# Fitting a nanobody to an arsenate reductase family protein

The nanobody covers a patch of helices and neighbouring loops on its target, an arsenate reductase family protein. Here, hydrophobic leucines lie beside charged glutamate and lysine side chains.

Target sequence: MYDFYEYPKCSTCRKAKATLDNLDIDYKAIDIKLNPPTAEQFEKWFEEVPVKKFFNTSGLVYREMGLKDKLADLNEHEAAELLASNGMLVKRPLMVKDNKIVLIGFKEEAYQALAQ

Starting nanobody: QVQLVETGGGLVQAGGSLRLSCAASGRTSSKYKMAWFRQAPGTEREFVALIWYVGITMYADSVKGRFVISRDNDKNMAYLQMNSLKSEDTAIYYCGAVKRLPNIGDLREGDVYYWGQGTQVTVSS

Structure prediction before any mutation:
Amino acid sequence: MYDFYEYPKCSTCRKAKATLDNLDIDYKAIDIKLNPPTAEQFEKWFEEVPVKKFFNTSGLVYREMGLKDKLADLNEHEAAELLASNGMLVKRPLMVKDNKIVLIGFKEEAYQALAQ
Amino acid sequence: QVQLVETGGGLVQAGGSLRLSCAASGRTSSKYKMAWFRQAPGTEREFVALIWYVGITMYADSVKGRFVISRDNDKNMAYLQMNSLKSEDTAIYYCGAVKRLPNIGDLREGDVYYWGQGTQVTVSS
Repeated sequence: MYDFYEYPKCSTCRKAKATLDNLDIDYKAIDIKLNPPTAEQFEKWFEEVPVKKFFNTSGLVYREMGLKDKLADLNEHEAAELLASNGMLVKRPLMVKDNKIVLIGFKEEAYQALAQ
Repeated sequence: QVQLVETGGGLVQAGGSLRLSCAASGRTSSKYKMAWFRQAPGTEREFVALIWYVGITMYADSVKGRFVISRDNDKNMAYLQMNSLKSEDTAIYYCGAVKRLPNIGDLREGDVYYWGQGTQVTVSS
């Protein structure tokens, strides 16, 4: 069973959820604004996935904080703290299984592949 | 050890402005996040604002849009510009050094490693 981190108002997340339903894939939906991953979870995921891939770089919060000019100055601990502090900074949706990142963002082909 | 000294408090009329300063000395090689808290009589210290070493800022909802936190890393200074002051802002203001944030929620008194002595801000109606 997957943990599916979403922002319920996000149309991309709705498309991803519909795709999971059509594929008959079991998941637990988690509202990323209310229950973002912890800093410890992000630090674990950083071992396998580049830090920048987790940031919602097109988001309003990211732009308001000026993170484009500051992100390179953060170490991994600081980046994890920042992502955990505000779920709107986190790229969504996220697919997680056994505390490992499976997918970041939505691509139809990648989601279809989960059914194999 | 880090020592923190706040200055700039005083008496001001509602709608007025004050600028608080926090001077850090001692072992400042650690790149602490700097925070302001405040405490009114009969209450616990409450979070006001936080600034990361790289300049990322966070504010309590009650001061958002009125207060601006900043820092000068070369001088080991943090500042709190307080505008549009209200009587509810009357408190002792404390500067604090923070090494790590909690995973969820506002910064709490227990997250602060070093405190200053505080400076009184009084807003008259």

Numbering runs sequentially along each chain, without an antibody scheme. All structures and binding changes here are computed predictions, not laboratory measurements.

All three binding loops touch the target at the start. In CDR1, binder K33 forms a salt bridge with target E81. In CDR2, W52 rests against target L74, E78, E81 and L82, I56 meets target L67, L74 and L82, and the G55 backbone hydrogen-bonds to target K70. In CDR3, the L101 backbone bonds to target E81, while N103 touches target T38 and bonds to the backbone of target A39.

Each round makes swaps in the parent, the best binder design so far.

## Round 1

Is V54->I a swap I'd regret ordering?

Result: Probably; predicted binding gets worse.

In CDR2, V54 only grazes target K70, D73 and L74. Isoleucine adds a carbon and settles against L74, so the contacts do not explain the decline. The parent stays.

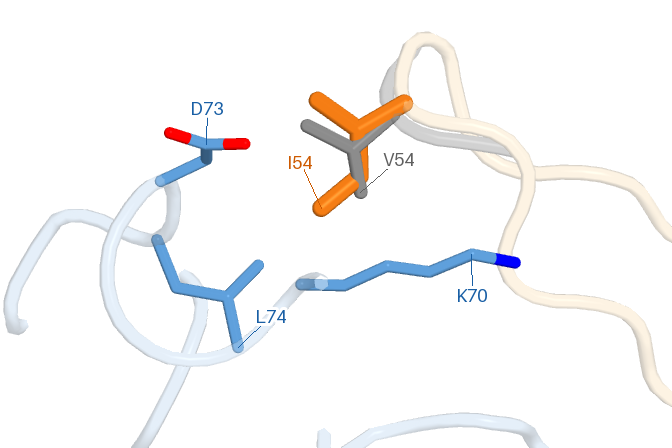
V54->I beside target K70, D73 and L74, with the old side chain gray, the new one orange and target residues blue. Here and below, any dashes link polar atoms that lie close in one sampled model; some don't hold up in repeat predictions, and the text doesn't count them.

## Round 2

Would K33->R, G55->L and I56->V make a stronger or weaker binder?

Result: Much weaker, the prediction says.

These swaps alter the residues that pair with target E81, bond to target K70 and cover the target's leucines. No reliable bound arrangement emerges, and the loss cannot be assigned to one swap. All are dropped.

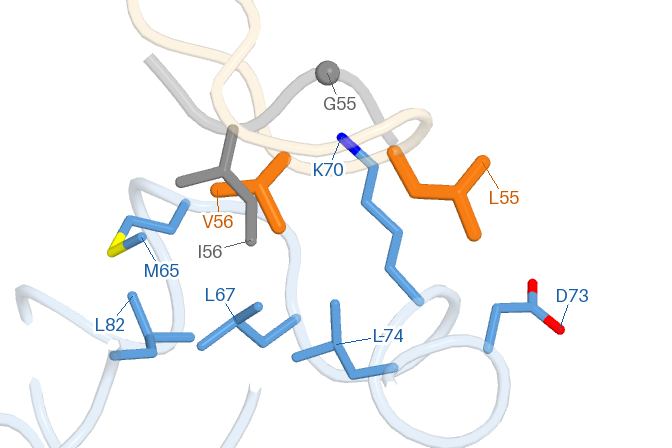
I56->V and G55->L near target L67, K70, L74 and L82.

## Round 3

What happens to affinity with I56->E and R100->Y?

Result: Predicted affinity falls sharply.

Binder I56 lies against three target leucines, while R100 in CDR3 skims target H77 and E81. The variant cannot be placed with confidence and is discarded. Burying a charge among leucines is plausibly costly, though the tyrosine may also contribute.

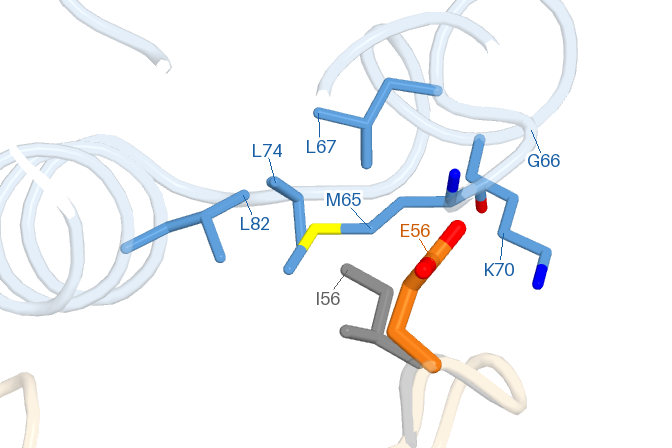
I56->E, laid onto the parent's pose, among target L67, L74 and L82.

## Round 4

Where does I104->N stand against the parent?

Result: Ahead in predicted binding, and it becomes the new parent.

In CDR3, I104 has no consistent partner. Asparagine hydrogen-bonds to the backbone of target L34, rests on target P36 and pairs backbone to backbone with target A84. A compact amide seems to suit this exposed main chain.

Elsewhere, binder V54, I56 and M58 gain contact with target D73, K70 and M65, respectively. I56 leaves target L82, and N103 loses its bond to target A39.

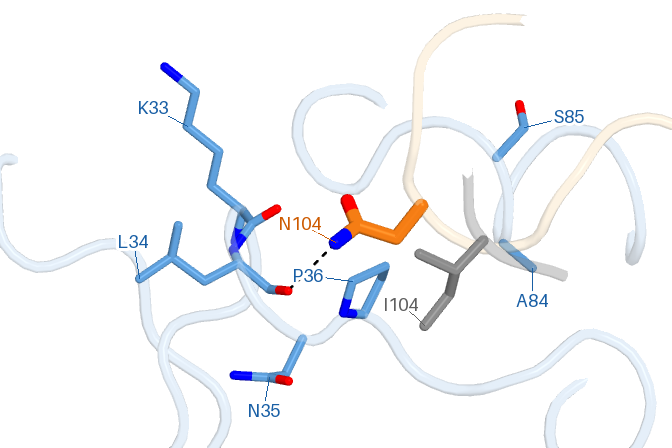
I104->N beside target L34, P36 and A84.

## Round 5

Is binding gained or reduced with N104->R?

Result: Reduced, as modelled.

Arginine keeps asparagine's contacts and adds packing against target L34, while binder R100 loses its hold on target E81. The extra length or charge may unsettle the loop, but the local contacts offer no clear explanation. N104 stays.

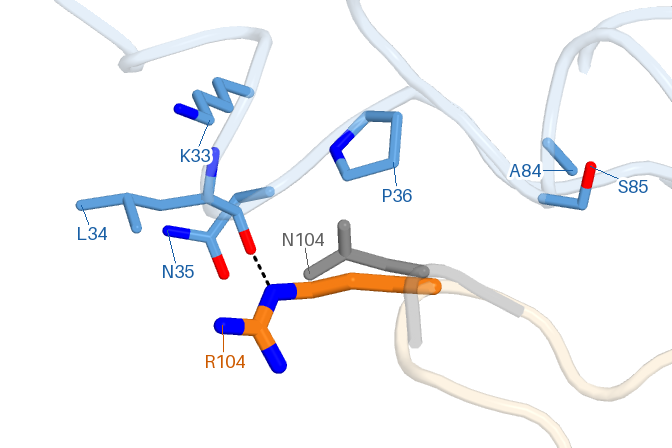
N104->R beside target L34, P36 and A84.

## Round 6

Would I regret ordering N104->Y?

Result: Probably; binding is expected to worsen.

Tyrosine still meets target P36 but loses the hydrogen bonds to target L34 and A84. Binder N103 regains its bond to target A39, apparently too little compensation. The ring may hold the loop away from the target backbone, and the swap is dropped.

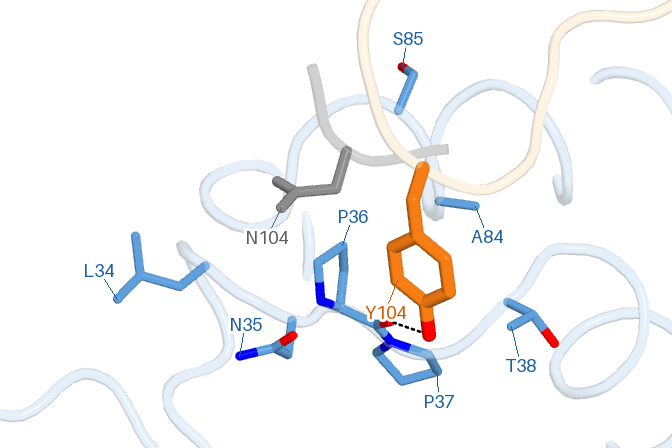
N104->Y near target L34, P36, T38 and A84.

## Round 7

With N103->E, would you call the binder stronger or weaker?

Result: Far weaker by prediction.

Binder N103 lies against target T38. With glutamate, no dependable complex is found, so there are no new contacts to read. A negative charge may sit poorly near the target's backbone carbonyls. The parent is retained.

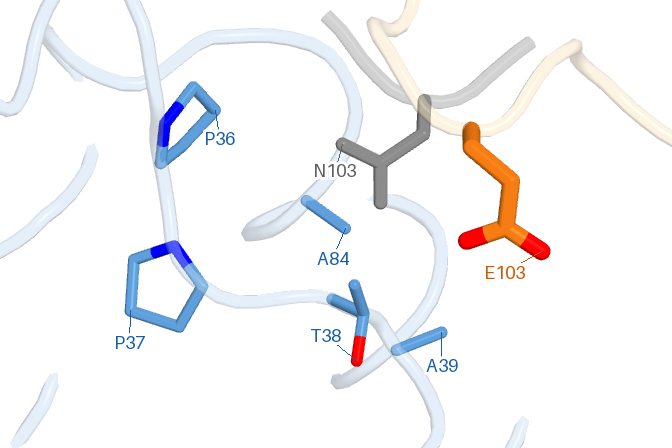
N103->E, overlaid on the parent's pose, near target P36, T38 and A84.

## Round 8

How does affinity respond to W52->E and R100->F?

Result: Computed affinity drops steeply.

In the parent, W52 spans target L74, E78, E81 and L82, and R100 now leans on target E81. The variant's placement is uncertain, and it is set aside. Together, the swaps remove a broad ring and make the binder more negative beside target glutamates, either of which could hurt.

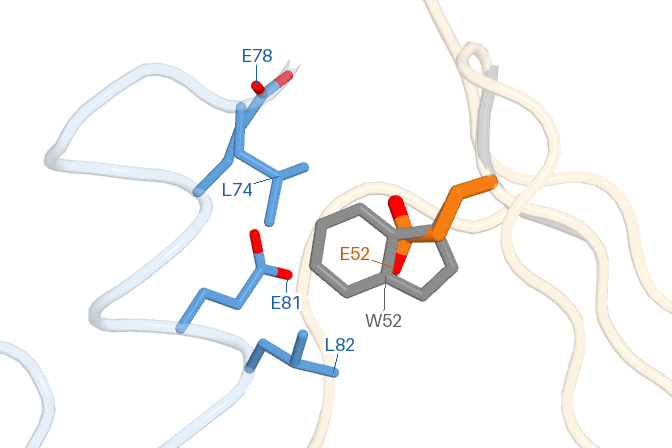
W52->E, laid onto the parent's pose, facing target L74, E78, E81 and L82.

## Round 9

Where do M58->V, R100->Y and P102->A leave the design?

Result: Far behind the parent in predicted binding.

In CDR2, the shorter V58 loses target M65. In CDR3, Y100 only brushes target H77 and E81, and A102 gives up proline's faint touch on target S85. Binder W52 also slips off target L74. This general thinning of contacts may explain the loss, and none of the swaps is kept.

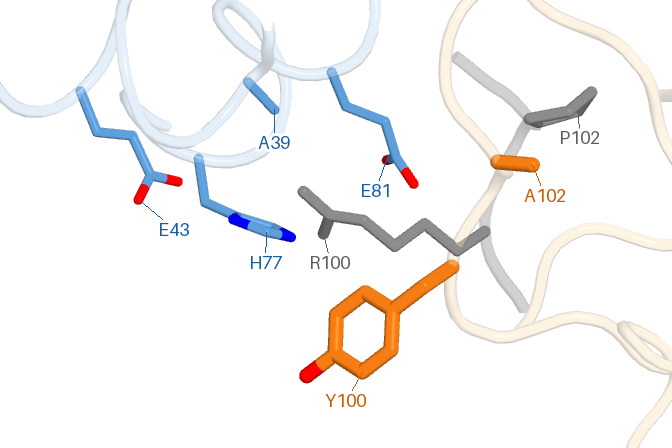
R100->Y and P102->A with target A39, E43, H77 and E81.

## Round 10

Do M58->Q and N103->Q bring a gain or a reduction in binding?

Result: A predicted gain, and both carry forward.

Q58 preserves methionine's contact with target M65. Q103 keeps target T38, adds packing against target A84, and hydrogen-bonds to the backbones of target P36 and A84. Its extra carbon may bring the neutral amide within reach, although neither swap is tested alone.

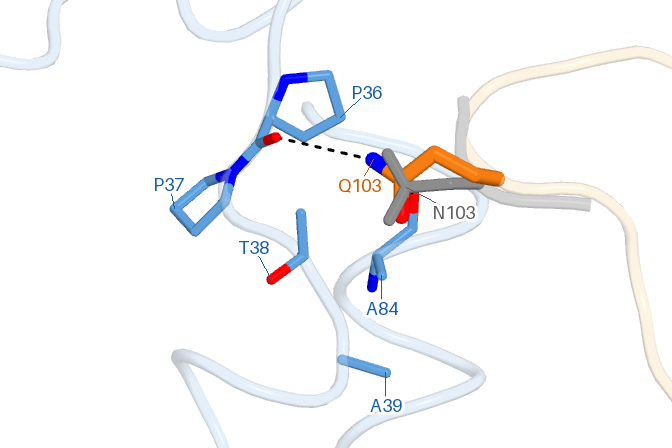
N103->Q beside target P36, T38 and A84.

## Round 11

Is G55->L an order I'd regret?

Result: Very likely; modelled binding gets much worse.

G55 only grazes target K70 in this parent, yet leucine leaves no trustworthy binding pose. The CDR2 turn may need glycine's small size or its unusual backbone freedom. This swap, also part of round 2, is enough by itself for a large predicted loss. Glycine stays.

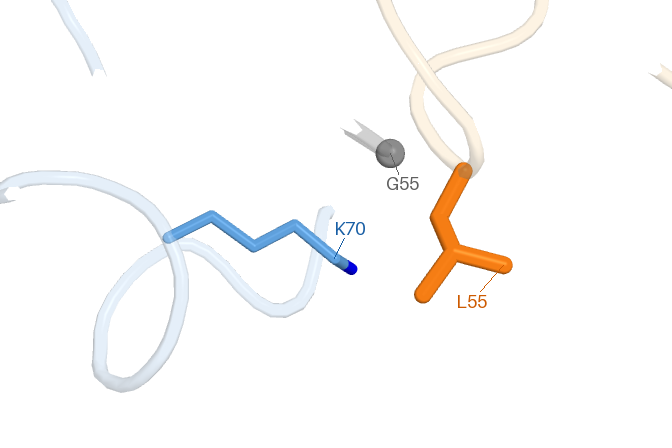
G55->L next to target K70.

## Round 12

Would I56->L, Q58->N and K99->R strengthen or weaken the binder?

Result: Weaken it greatly, in the prediction.

L56 retains target L67, K70 and L74 but loses M65, which I56 reaches in this parent. The shorter N58 loses target M65 too. In CDR3, R99 skims target E81 as lysine does, while binder W52 and R100 stop packing there. Even conservative swaps can apparently disturb the fit when combined. The parent stands.

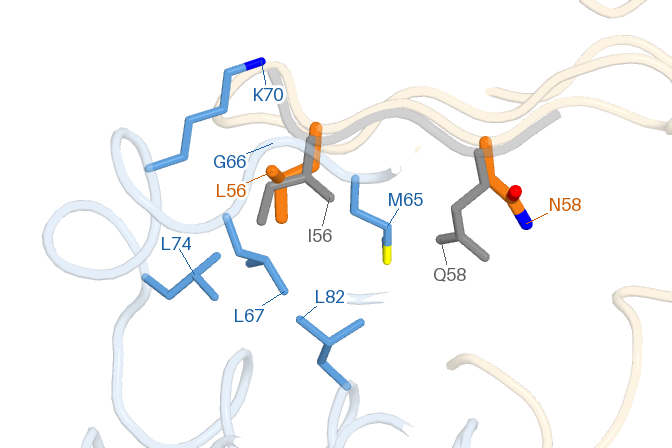
I56->L and Q58->N near target M65, L67, K70 and L74.

## Round 13

What happens to affinity when I56->L, L101->F and P102->D are introduced?

Result: Expected affinity falls a long way.

In the parent, I56 covers the patch around target L67, L101 bonds to target E81 and rests on target S85, and P102 brushes that serine. The variant has no reliable pose and is dropped. Altered branching, added bulk or a charge replacing rigid proline could each contribute.

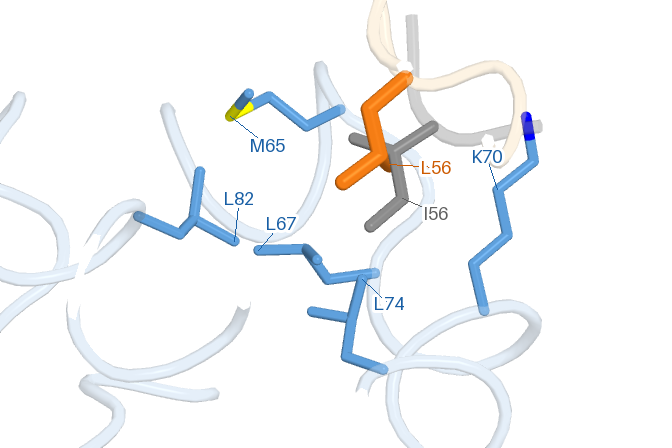
I56->L among target M65, L67, K70, L74 and L82.

## Round 14

Where does a variant with W52->Y, L101->V and G105->L stand?

Result: Ahead of the parent in computed binding, so all three are kept.

The smaller Y52 holds target E78 and L82 but releases L74 and E81. V101 keeps the backbone bond to target E81 and shifts its packing there from target S85. In CDR3, where G105 scarcely meets target S85, L105 lies against it and adds a backbone-to-backbone bond.

Binder G55 and Q58 gain hydrogen bonds to target K70 and S85, respectively, and I56 trades target M65 for L82. R100 leaves target E81, and Q103 loses its bond to target A84. A closer fit around that serine may help, but the credit belongs to the set.

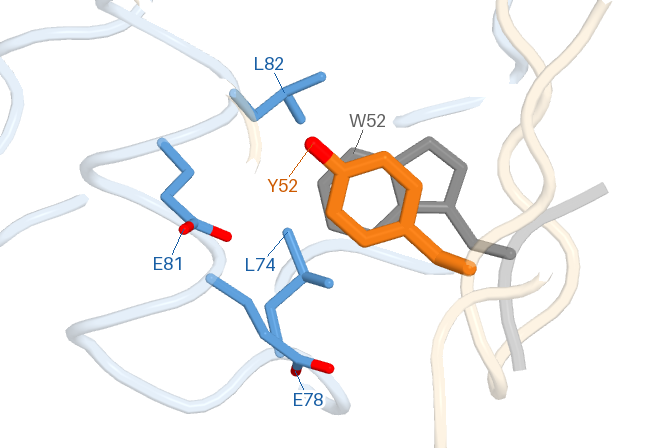
W52->Y facing target L74, E78, E81 and L82.

## Round 15

Is binding gained or reduced with G55->P and T57->S?

Result: Greatly reduced, by prediction.

The G55 backbone bonds to target K70, while T57, also in CDR2, lightly touches target M65. The variant finds no convincing placement and is discarded. Proline's rigidity may distort the turn, consistent with round 11, though the serine's role is unresolved.

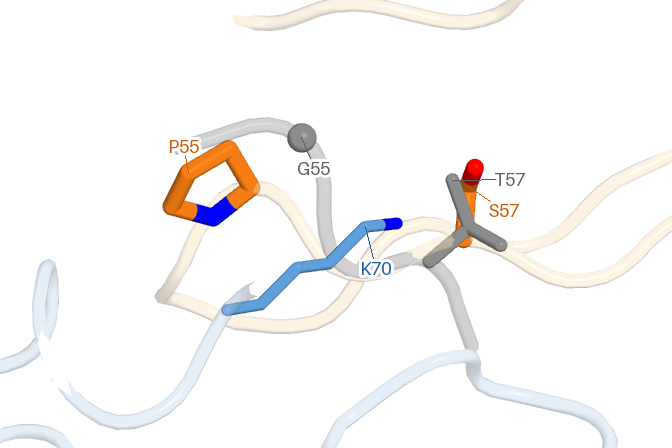
G55->P and T57->S with target K70.

## Round 16

Would I regret ordering V101->Q with N104->Y?

Result: Very likely; predicted binding is far worse.

V101 and N104 tie CDR3 to target E81, L34, P36 and A84, and the variant's contacts are too uncertain to read. Tyrosine is already unfavorable in round 6, and glutamine may add to the cost. Neither is kept.

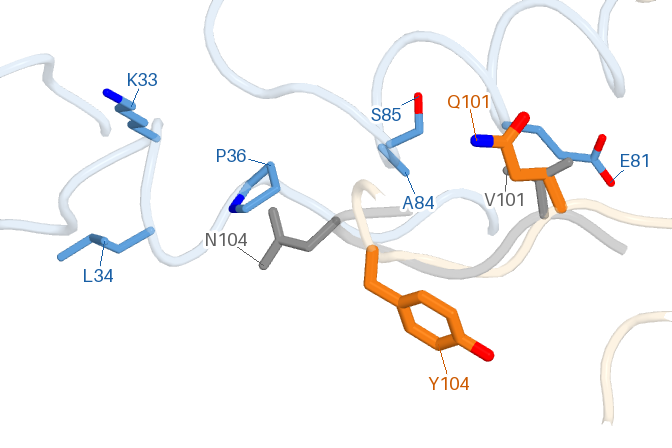
N104->Y and V101->Q near target L34, P36, E81 and A84.

## Round 17

Would Y52->I, V101->L and N104->F give a stronger or weaker binder?

Result: Much weaker, as computed, so the parent remains.

No credible pose emerges. Isoleucine removes the ring lying on target E78 and L82, leucine restores the starting residue, and phenylalanine lacks the amide that bonds to target L34. The lost ring and amide are plausible causes, but neither is isolated.

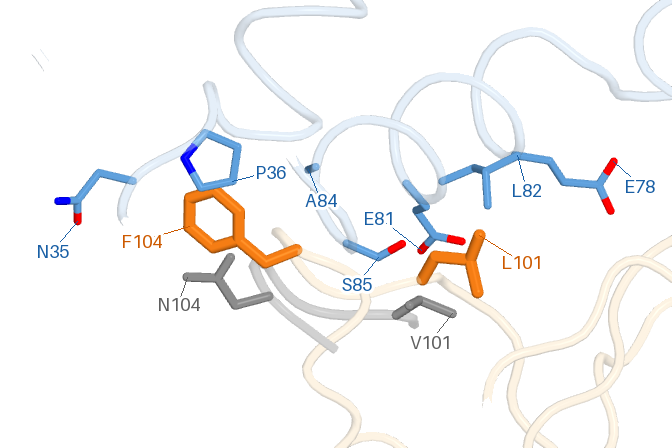
N104->F and V101->L, overlaid on the parent's pose, near target P36, E81, A84 and S85.

## What this target wants

The best design comes from round 14, with predicted binding far better than the start's. It carries W52->Y, M58->Q, L101->V, N103->Q, I104->N and G105->L.

Final nanobody: QVQLVETGGGLVQAGGSLRLSCAASGRTSSKYKMAWFRQAPGTEREFVALIYYVGITQYADSVKGRFVISRDNDKNMAYLQMNSLKSEDTAIYYCGAVKRVPQNLDLREGDVYYWGQGTQVTVSS

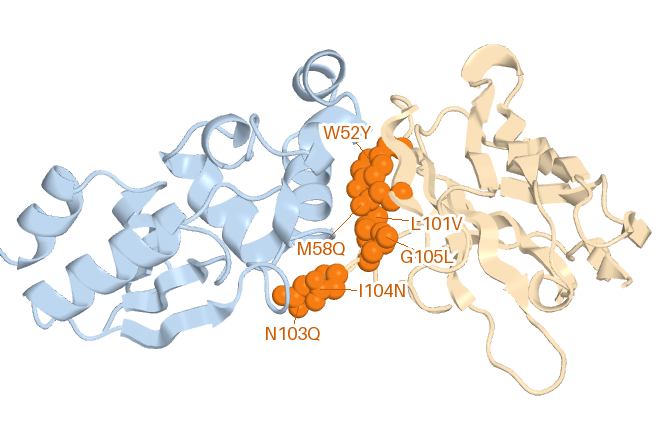
The whole final complex, with the target pale blue, the binder pale orange and side chains that differ from the start as orange spheres.

Along the target's helices, the predictions favor an aromatic ring at binder position 52, glycine at 55, isoleucine at 56 against the leucines, and a side chain at 58 long enough to reach target M65. Valine is preferred to isoleucine at 54, and binder K33 keeps its salt bridge to target E81.

In CDR3, they favor neutral amides that bond to the target backbone: Q103 at target P36 and N104 at target L34. Aliphatic V101 and L105 flank these, adding packing and backbone bonds at target E81 and S85. Of the retained swaps, only I104->N is supported on its own.

The predictions argue against replacing binder G55, placing glutamate at 103 or putting bulky residues at 104. With less certainty, because those swaps come in groups, they also disfavor acids at 52, 56 and 102 and short side chains at 58.